Engineer: The target is the KH type-2 domain of small ribosomal subunit protein uS3 from Pyrobaculum calidifontis.

Target sequence: IKEFLEYRLAKYGYIDSEILKTPLGTRIVIYAERPSRIIGRKGAIVKEVSSILANKLGVENPQIDVIDVS

Starting nanobody, numbered sequentially along the chain: QVQLVESGGGLVQAGGSLRLSCAASGRTSSIDLMGWFRRAPGKEREFVATIFRGPPVRFYTDSVKGRFTISRDHAKNTVSLQMNSLRPEDTAVYYCAADGPGSTGDIEEALDYWGQGTRVTVSA

Modelled complex:
């Protein structure tokens, strides 16, 4: 998971991530500069990331929090 | 168009909690992003937290990480901000904001709709 996030988001201000298992799913905390770059227009980038986590990487019920460290 | 109405502000001691609520009404079908900004006395408005209607993605400014939680009610077009461990520096007028059809997706520049604000005062 972290390897994918770093690879996919590197050029969008990605700094680090934390992955926390919960009883109902997986909480993913992403630290980034200017999180609008991770959002993309109309949320295109975050929608893609969420989809890949759930559908290709098998992450159960991904919950994504992005922290603006600017 | 869209109207945003904030509620839940008030006076609280440091270390306390408040829950803000924002109800959206009108032509809300184009809203993907809703959230909270704040303006402290003598300062410029700053980003606090936003949430997407679609995928469960939340955005927070670093200074509120771990203390504030943004959530939405899928049935009511309502967004809430739970503010815990409040500090005097959290004192501000808190504004609800939402994107519209012309928004670029930039959290700070292009939100089309704004509420009137609700005052939060945190006493030392």
């Amino acid at each position: 998971i972290k390897e994918f996030l770093e690879y996919r988001l590197a050029k969008y201000g990605y700094i680090d991530s934390e992955i926390l298992k919960t009883p109902l799913g997986t909480r993913i905390v992403i630290y980034a500069e200017r999180p609008s770059r991770i959002i993309g227009r109309k949320g295109a980038i975050v929608k893609e990331v969420s989809s890949i986590l759930a559908n290709k990487l098998g992450v159960e019920n991904p919950q994504i929090d992005v922290i603006d460290v600017s | 168009q869209v109207q945003l109405v904030e509620s839940g502000g008030g006076l609280v001691q440091a270390g306390g909690s408040l829950r803000l609520s924002c109800a959206a009404s009108g032509r809300t079908s184009s809203i993907d992003l809703m959230g909270w900004f704040r303006r402290a006395p003598g300062k410029e408005r700053e980003f606090v937290a936003t949430i997407f209607r679609g995928p469960p993605v939340r955005f927070y400014t670093d200074s509120v990480k771990g203390r504030f939680t943004i959530s939405r009610d899928h049935a009511k077009n309502t967004v809430s901000l739970q503010m815990n461990s409040l500090r005097p520096e959290d004192t501000a007028v808190y504004y609800c904001a939402a994107d519209g059809p012309g928004s670029t997706g930039d959290i700070e520049e292009a939100l089309d709709y704004w509420g009137q604000g609700t005052r939060v005062t945190v006493s030392a």

Analyst: All structures and binding effects here are predictions, not measurements.

Engineer: Is binder mutation R58T beneficial, detrimental or neutral?

Analyst: Predicted neutral, so R58 stays. This CDR2 residue pairs its backbone with target strand residues I64 and V66 and forms a salt bridge with target D65. Threonine keeps the pairing and hydrogen-bonds to D65, which may compensate for the lost bridge.

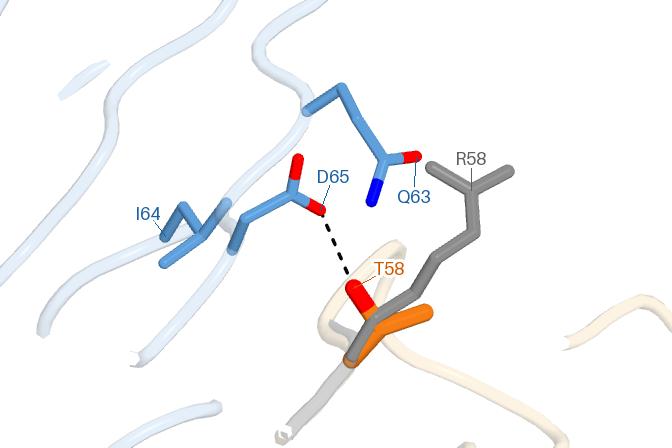
R58T beside target Q63, I64 and D65, with the old side chain gray, the new one orange and target residues blue. Each close-up shows one of several predicted models, with close polar atoms joined by dashes; the description keeps to bonds found in a majority of the models.

Engineer: What happens to binding with R58V?

Analyst: Predicted binding drops sharply, and no reliable bound arrangement emerges. Valine resembles threonine but lacks its hydroxyl, suggesting that a polar group matters beside target D65.

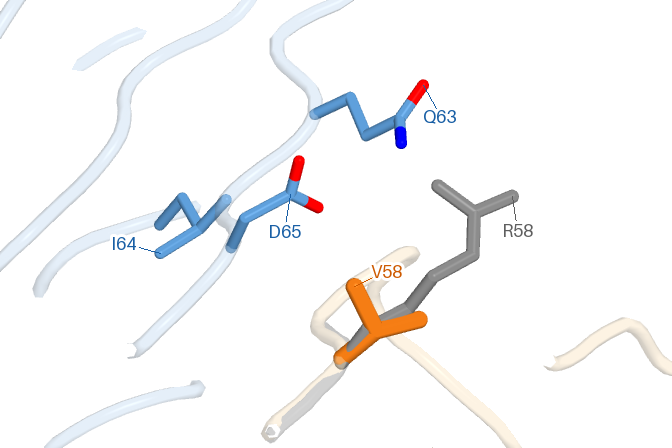
R58V beside target Q63, I64 and D65.

Engineer: Is the CDR2 mutant F52N stronger or weaker?

Analyst: Weaker, by prediction. F52 rests against target G43 and helix residue V46. The mutant cannot be placed with confidence, but a small polar amide plausibly covers that surface less well than a ring.

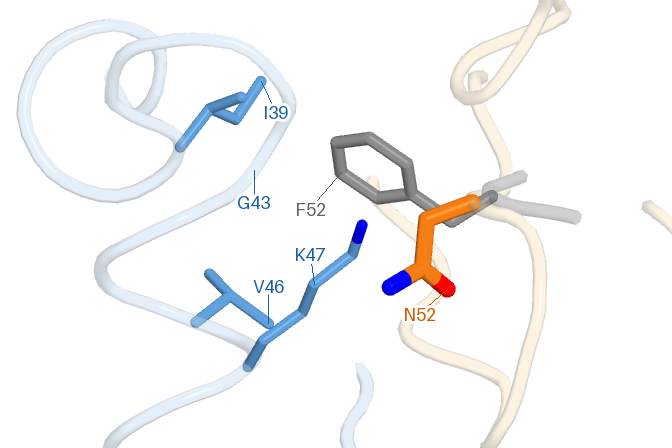
F52N with target I39, G43, V46 and K47.

Engineer: What would you expect F52Y to do to binding?

Analyst: I expect essentially no change, so F52 stays. Tyrosine retains the ring's contacts, adds target K42 and K47, and hydrogen-bonds to the backbone of K42 and G43. Binder P56 loses its backbone bond to target I64, perhaps offsetting those gains.

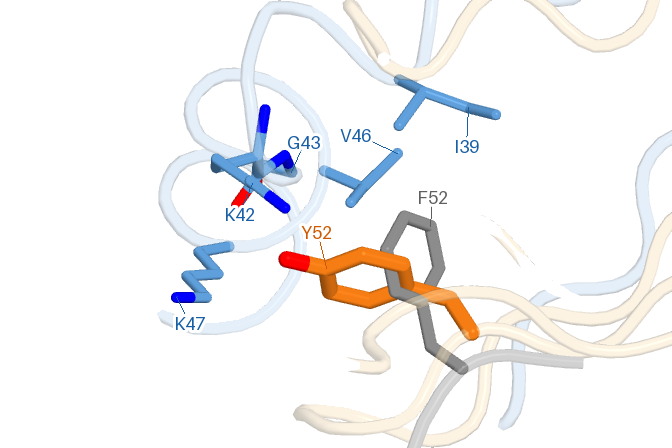
F52Y with target K42, G43, V46 and K47.

Engineer: Which label fits R58N: beneficial, detrimental or neutral?

Analyst: Neutral in the predictions, leaving the parent sequence unchanged. Asparagine keeps the backbone bonds to target I64 and V66 without the salt bridge to D65. That bridge appears dispensable here when the replacement is polar.

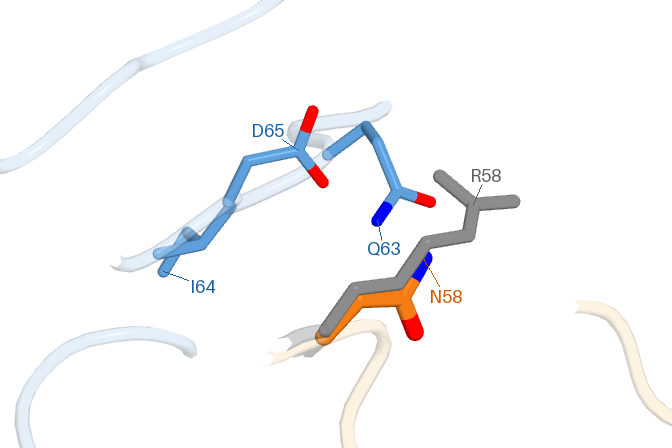
R58N beside target Q63, I64 and D65.

Engineer: Suppose F52L and F59L enter CDR2, with P101W and D106F in CDR3. What happens?

Analyst: Predicted binding stays put, and none is kept. L52 touches target K47 instead of G43 and V46, while L59 holds target P35 and V66 but loses I39. F106 lies against target S36 and R37, and W101 only grazes K42. Gains may balance losses, but the individual effects cannot be separated.

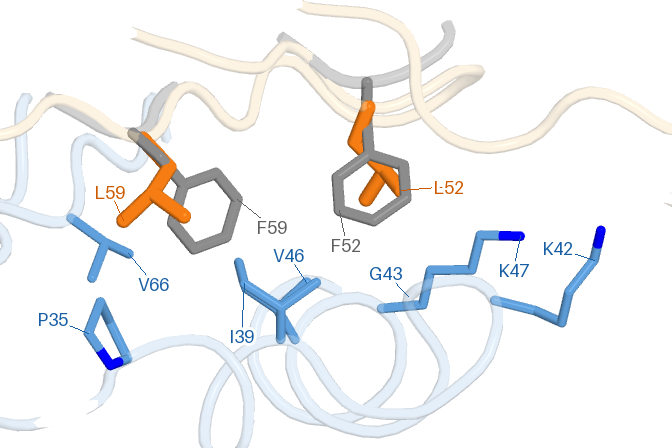
F59L and F52L with target P35, I39, G43, V46, K47 and V66.

Engineer: Stronger or weaker for V57I, in CDR2?

Analyst: Predicted stronger, and it becomes the parent sequence. Valine sits against target V46 and I64, between helix and strand. Isoleucine keeps both and reaches K47, so its extra carbon probably fills the space better. Binder D32 also gains a salt bridge with K47, although F52 loses touch with V46.

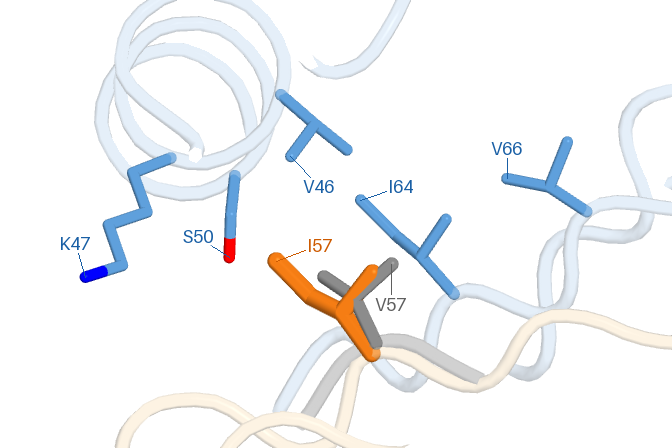
V57I among target V46, K47, S50 and I64.

Engineer: What should F52D do to binding, if anything?

Analyst: I expect it to weaken binding greatly. In the parent sequence, F52 covers target I39, K42, G43 and K47, while the mutant has no dependable placement. Despite the two lysines, this patch seems to favor a broad nonpolar surface over a small negative charge.

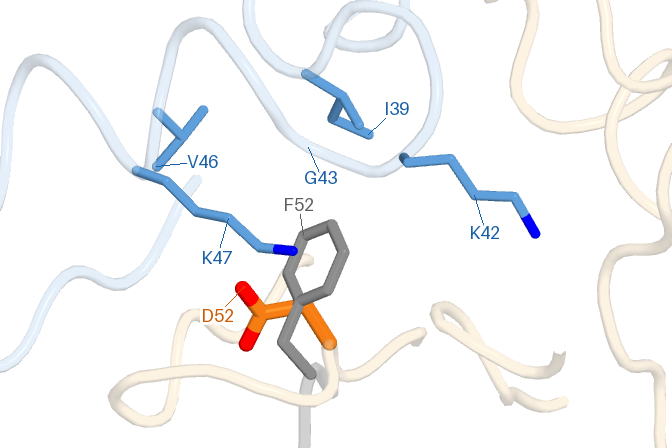
F52D with target I39, K42, G43 and K47.

Engineer: How would you label R58V on this parent sequence?

Analyst: Strongly detrimental again, by prediction. Arginine pairs with the target strand and bridges to D65, whereas valine yields no trustworthy complex. Having I57 next door does not rescue it.

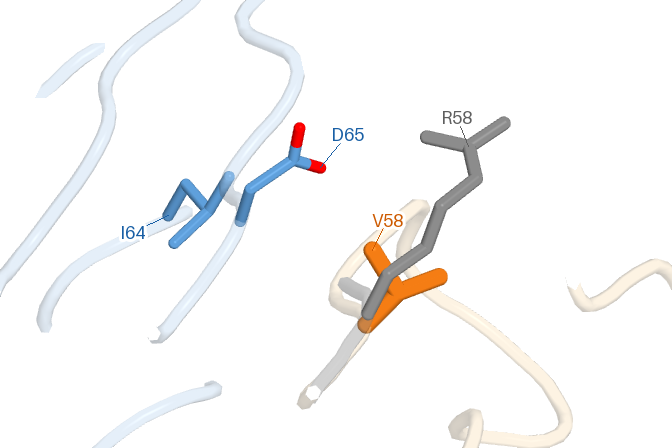
R58V beside target I64 and D65.

Engineer: If I57Y goes in, what happens to binding?

Analyst: Computed binding falls steeply. I57 fits against target V46, K47 and I64, and tyrosine may be too bulky for that space, though the mutant's geometry is too uncertain to show a clash.

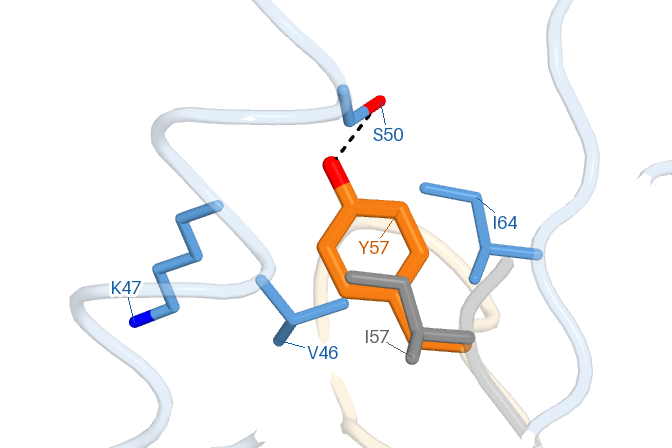
I57Y among target V46, K47, S50 and I64.

Engineer: Is the CDR3 mutant T104S stronger or weaker?

Analyst: Stronger in the predictions, so S104 joins the parent sequence. Threonine skims target loop residues G40, R41 and K42, and serine, one methyl smaller, skims only R41. Binder R58 also ends up near the like charge of target R27. These contacts do not explain the gain.

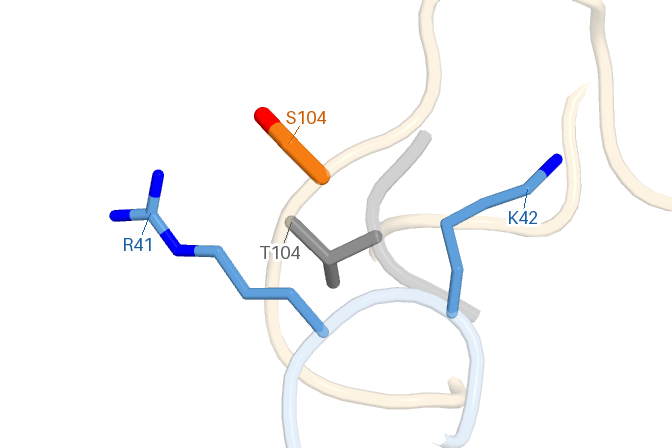
T104S near target R41 and K42.

Engineer: What effect would you expect from R58S?

Analyst: I expect weaker binding, so R58 stays. Serine preserves the backbone bonds to target I64 and V66 but loses the D65 bridge. Elsewhere, binder F52 loses target I39 and K42, and binder F59 loses P35. Since asparagine managed without the bridge earlier, the reduced packing may be part of the cause.

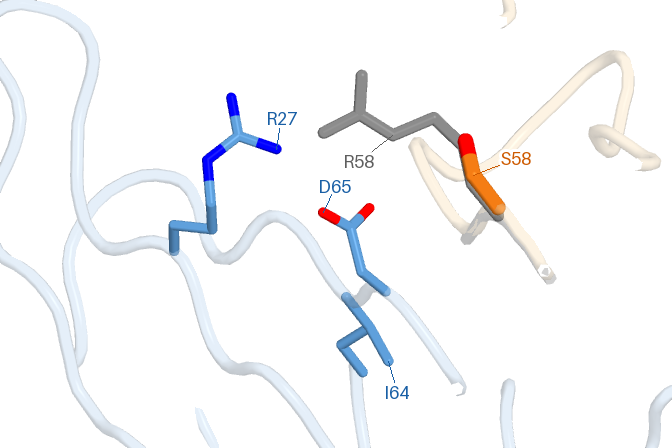
R58S with target R27, I64 and D65.

Engineer: Choose a label for D32W in CDR1, combined with F59K, S103Q and D106N.

Analyst: Predicted to be strongly detrimental, with no credible bound structure. The mutations remove D32's charge, which pairs with target K47, and put lysine where F59 meets the nonpolar target residues P35, I39, V46 and V66. Either could be costly. S103 and D106 lie by target K42 and S36, respectively, and their replacements may contribute too.

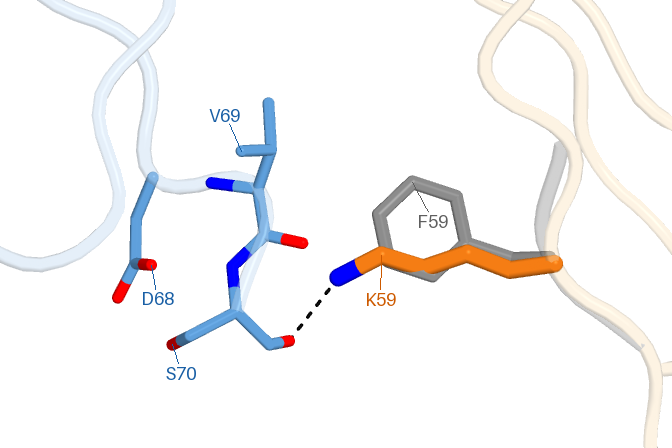
F59K with target D68, V69 and S70, the old binder overlaid on the new pose.

Engineer: What happens to binding with I57E?

Analyst: Modelled binding decreases greatly, and the mutant's position is unresolved. Target K47 is nearby, but glutamate would probably have to shed water against the nonpolar V46 and I64, where isoleucine sits comfortably.

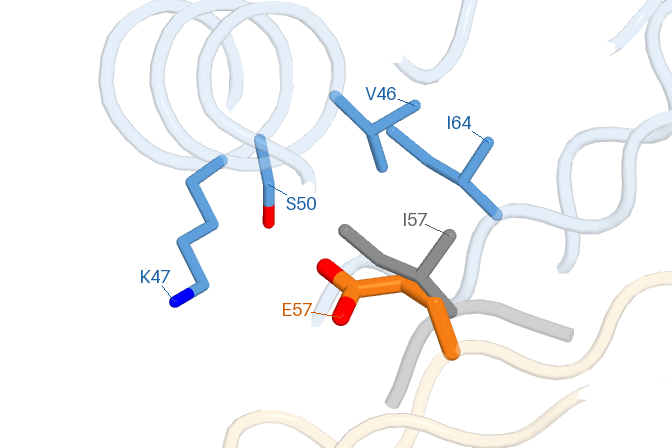
I57E among target V46, K47, S50 and I64.

Engineer: Stronger or weaker for R58H with the CDR3 mutations D99N, S103E and I107Y?

Analyst: Neither; predicted binding is about equal, and the parent sequence stands. H58 keeps the strand pairing and hydrogen-bonds to target D65. N99 gives up a salt bridge to target K42 while E103 forms one, possibly an even trade. Y107 retains target I39 and adds P35 and S36.

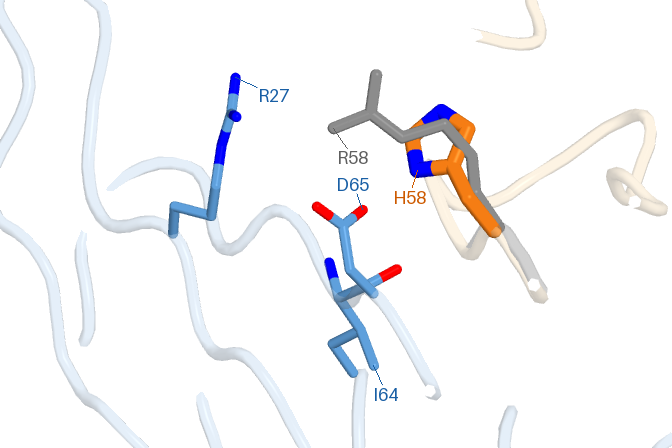
R58H with target R27, I64 and D65.

Engineer: What would you expect from P55V and R58S in CDR2, plus G105D and D112A in CDR3?

Analyst: I expect stronger binding, and all four enter the parent sequence. V55 settles against target K47 and D105 against target R41, where their predecessors made only glancing contact. Binder S104 gains a backbone bond to R41. S58 keeps the strand pairing without the salt bridge, and position 112 has no consistent contact before or after. R58S alone is unfavorable, so the others presumably compensate, but none can be singled out.

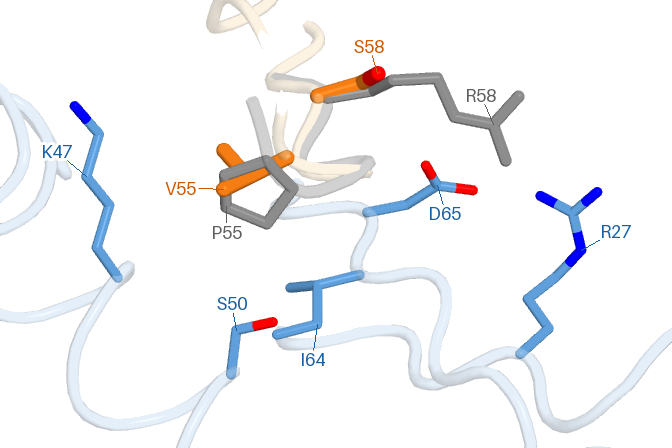
R58S and P55V with target R27, K47, S50, I64 and D65.

Engineer: Are S30G, S58T, G102E and S103A together beneficial, detrimental or neutral?

Analyst: Predicted neutral, so they are not kept. G30 in CDR1 preserves a backbone hydrogen bond to target K42, while E102 and A103 only brush that loop. T58 adds a hydrogen bond to target D65, but binder K65 loses one to target Y31, and F52 loses target I39.

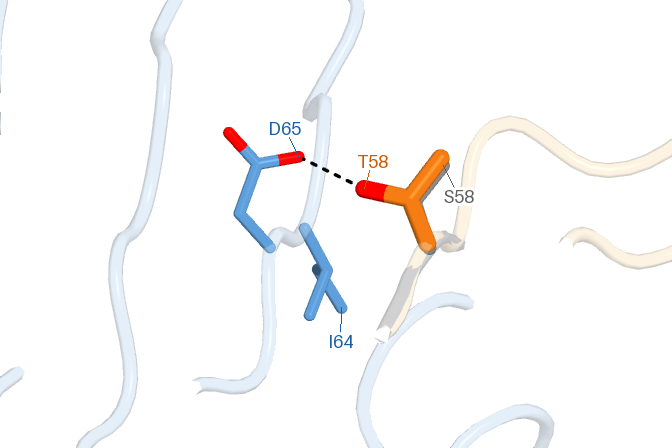
S58T beside target I64 and D65.

Engineer: Which design is best overall?

Analyst: The one carrying P55V, V57I, R58S, T104S, G105D and D112A. It is predicted to bind far better than the start, with moderate confidence in its interface.

Final sequence: QVQLVESGGGLVQAGGSLRLSCAASGRTSSIDLMGWFRRAPGKEREFVATIFRGVPISFYTDSVKGRFTISRDHAKNTVSLQMNSLRPEDTAVYYCAADGPGSSDDIEEALAYWGQGTRVTVSA

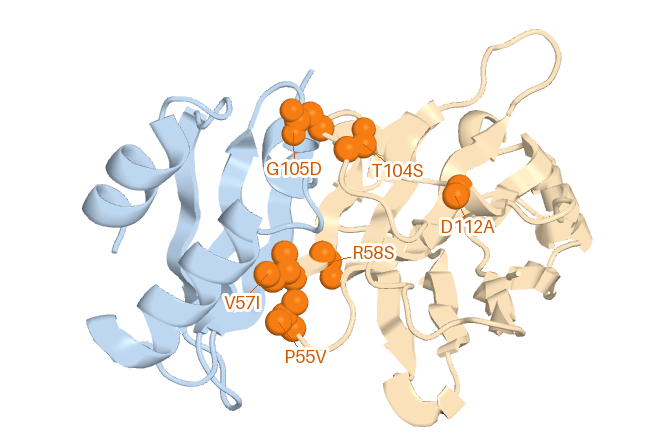
The final complex, with the target pale blue, the binder pale orange and side chains that differ from the start as orange spheres.

Engineer: What does this target want from a binder?

Analyst: The predictions favor backbone pairing along target I64, V66 and D68, supplied by binder P56, S58 and framework residues Y60 and D62. Beside that strand, they favor nonpolar packing: isoleucine at binder 57, an aromatic ring at 52, and F59 against target I38, I39, V46 and V66. Leucines at 52 and 59 are tolerated within one combined mutant.

Binder position 58 suits several polar side chains, though serine's outcome depends on the accompanying mutations. Around this core, the acidic binder residues D32, D99 and D105 meet target K47, K42 and R41, respectively, and serine is preferred to threonine at 104. The predictions argue against valine at 58, asparagine or aspartate at 52, and tyrosine or glutamate at 57. A nearby target lysine is not enough reason to put an acid into a nonpolar contact.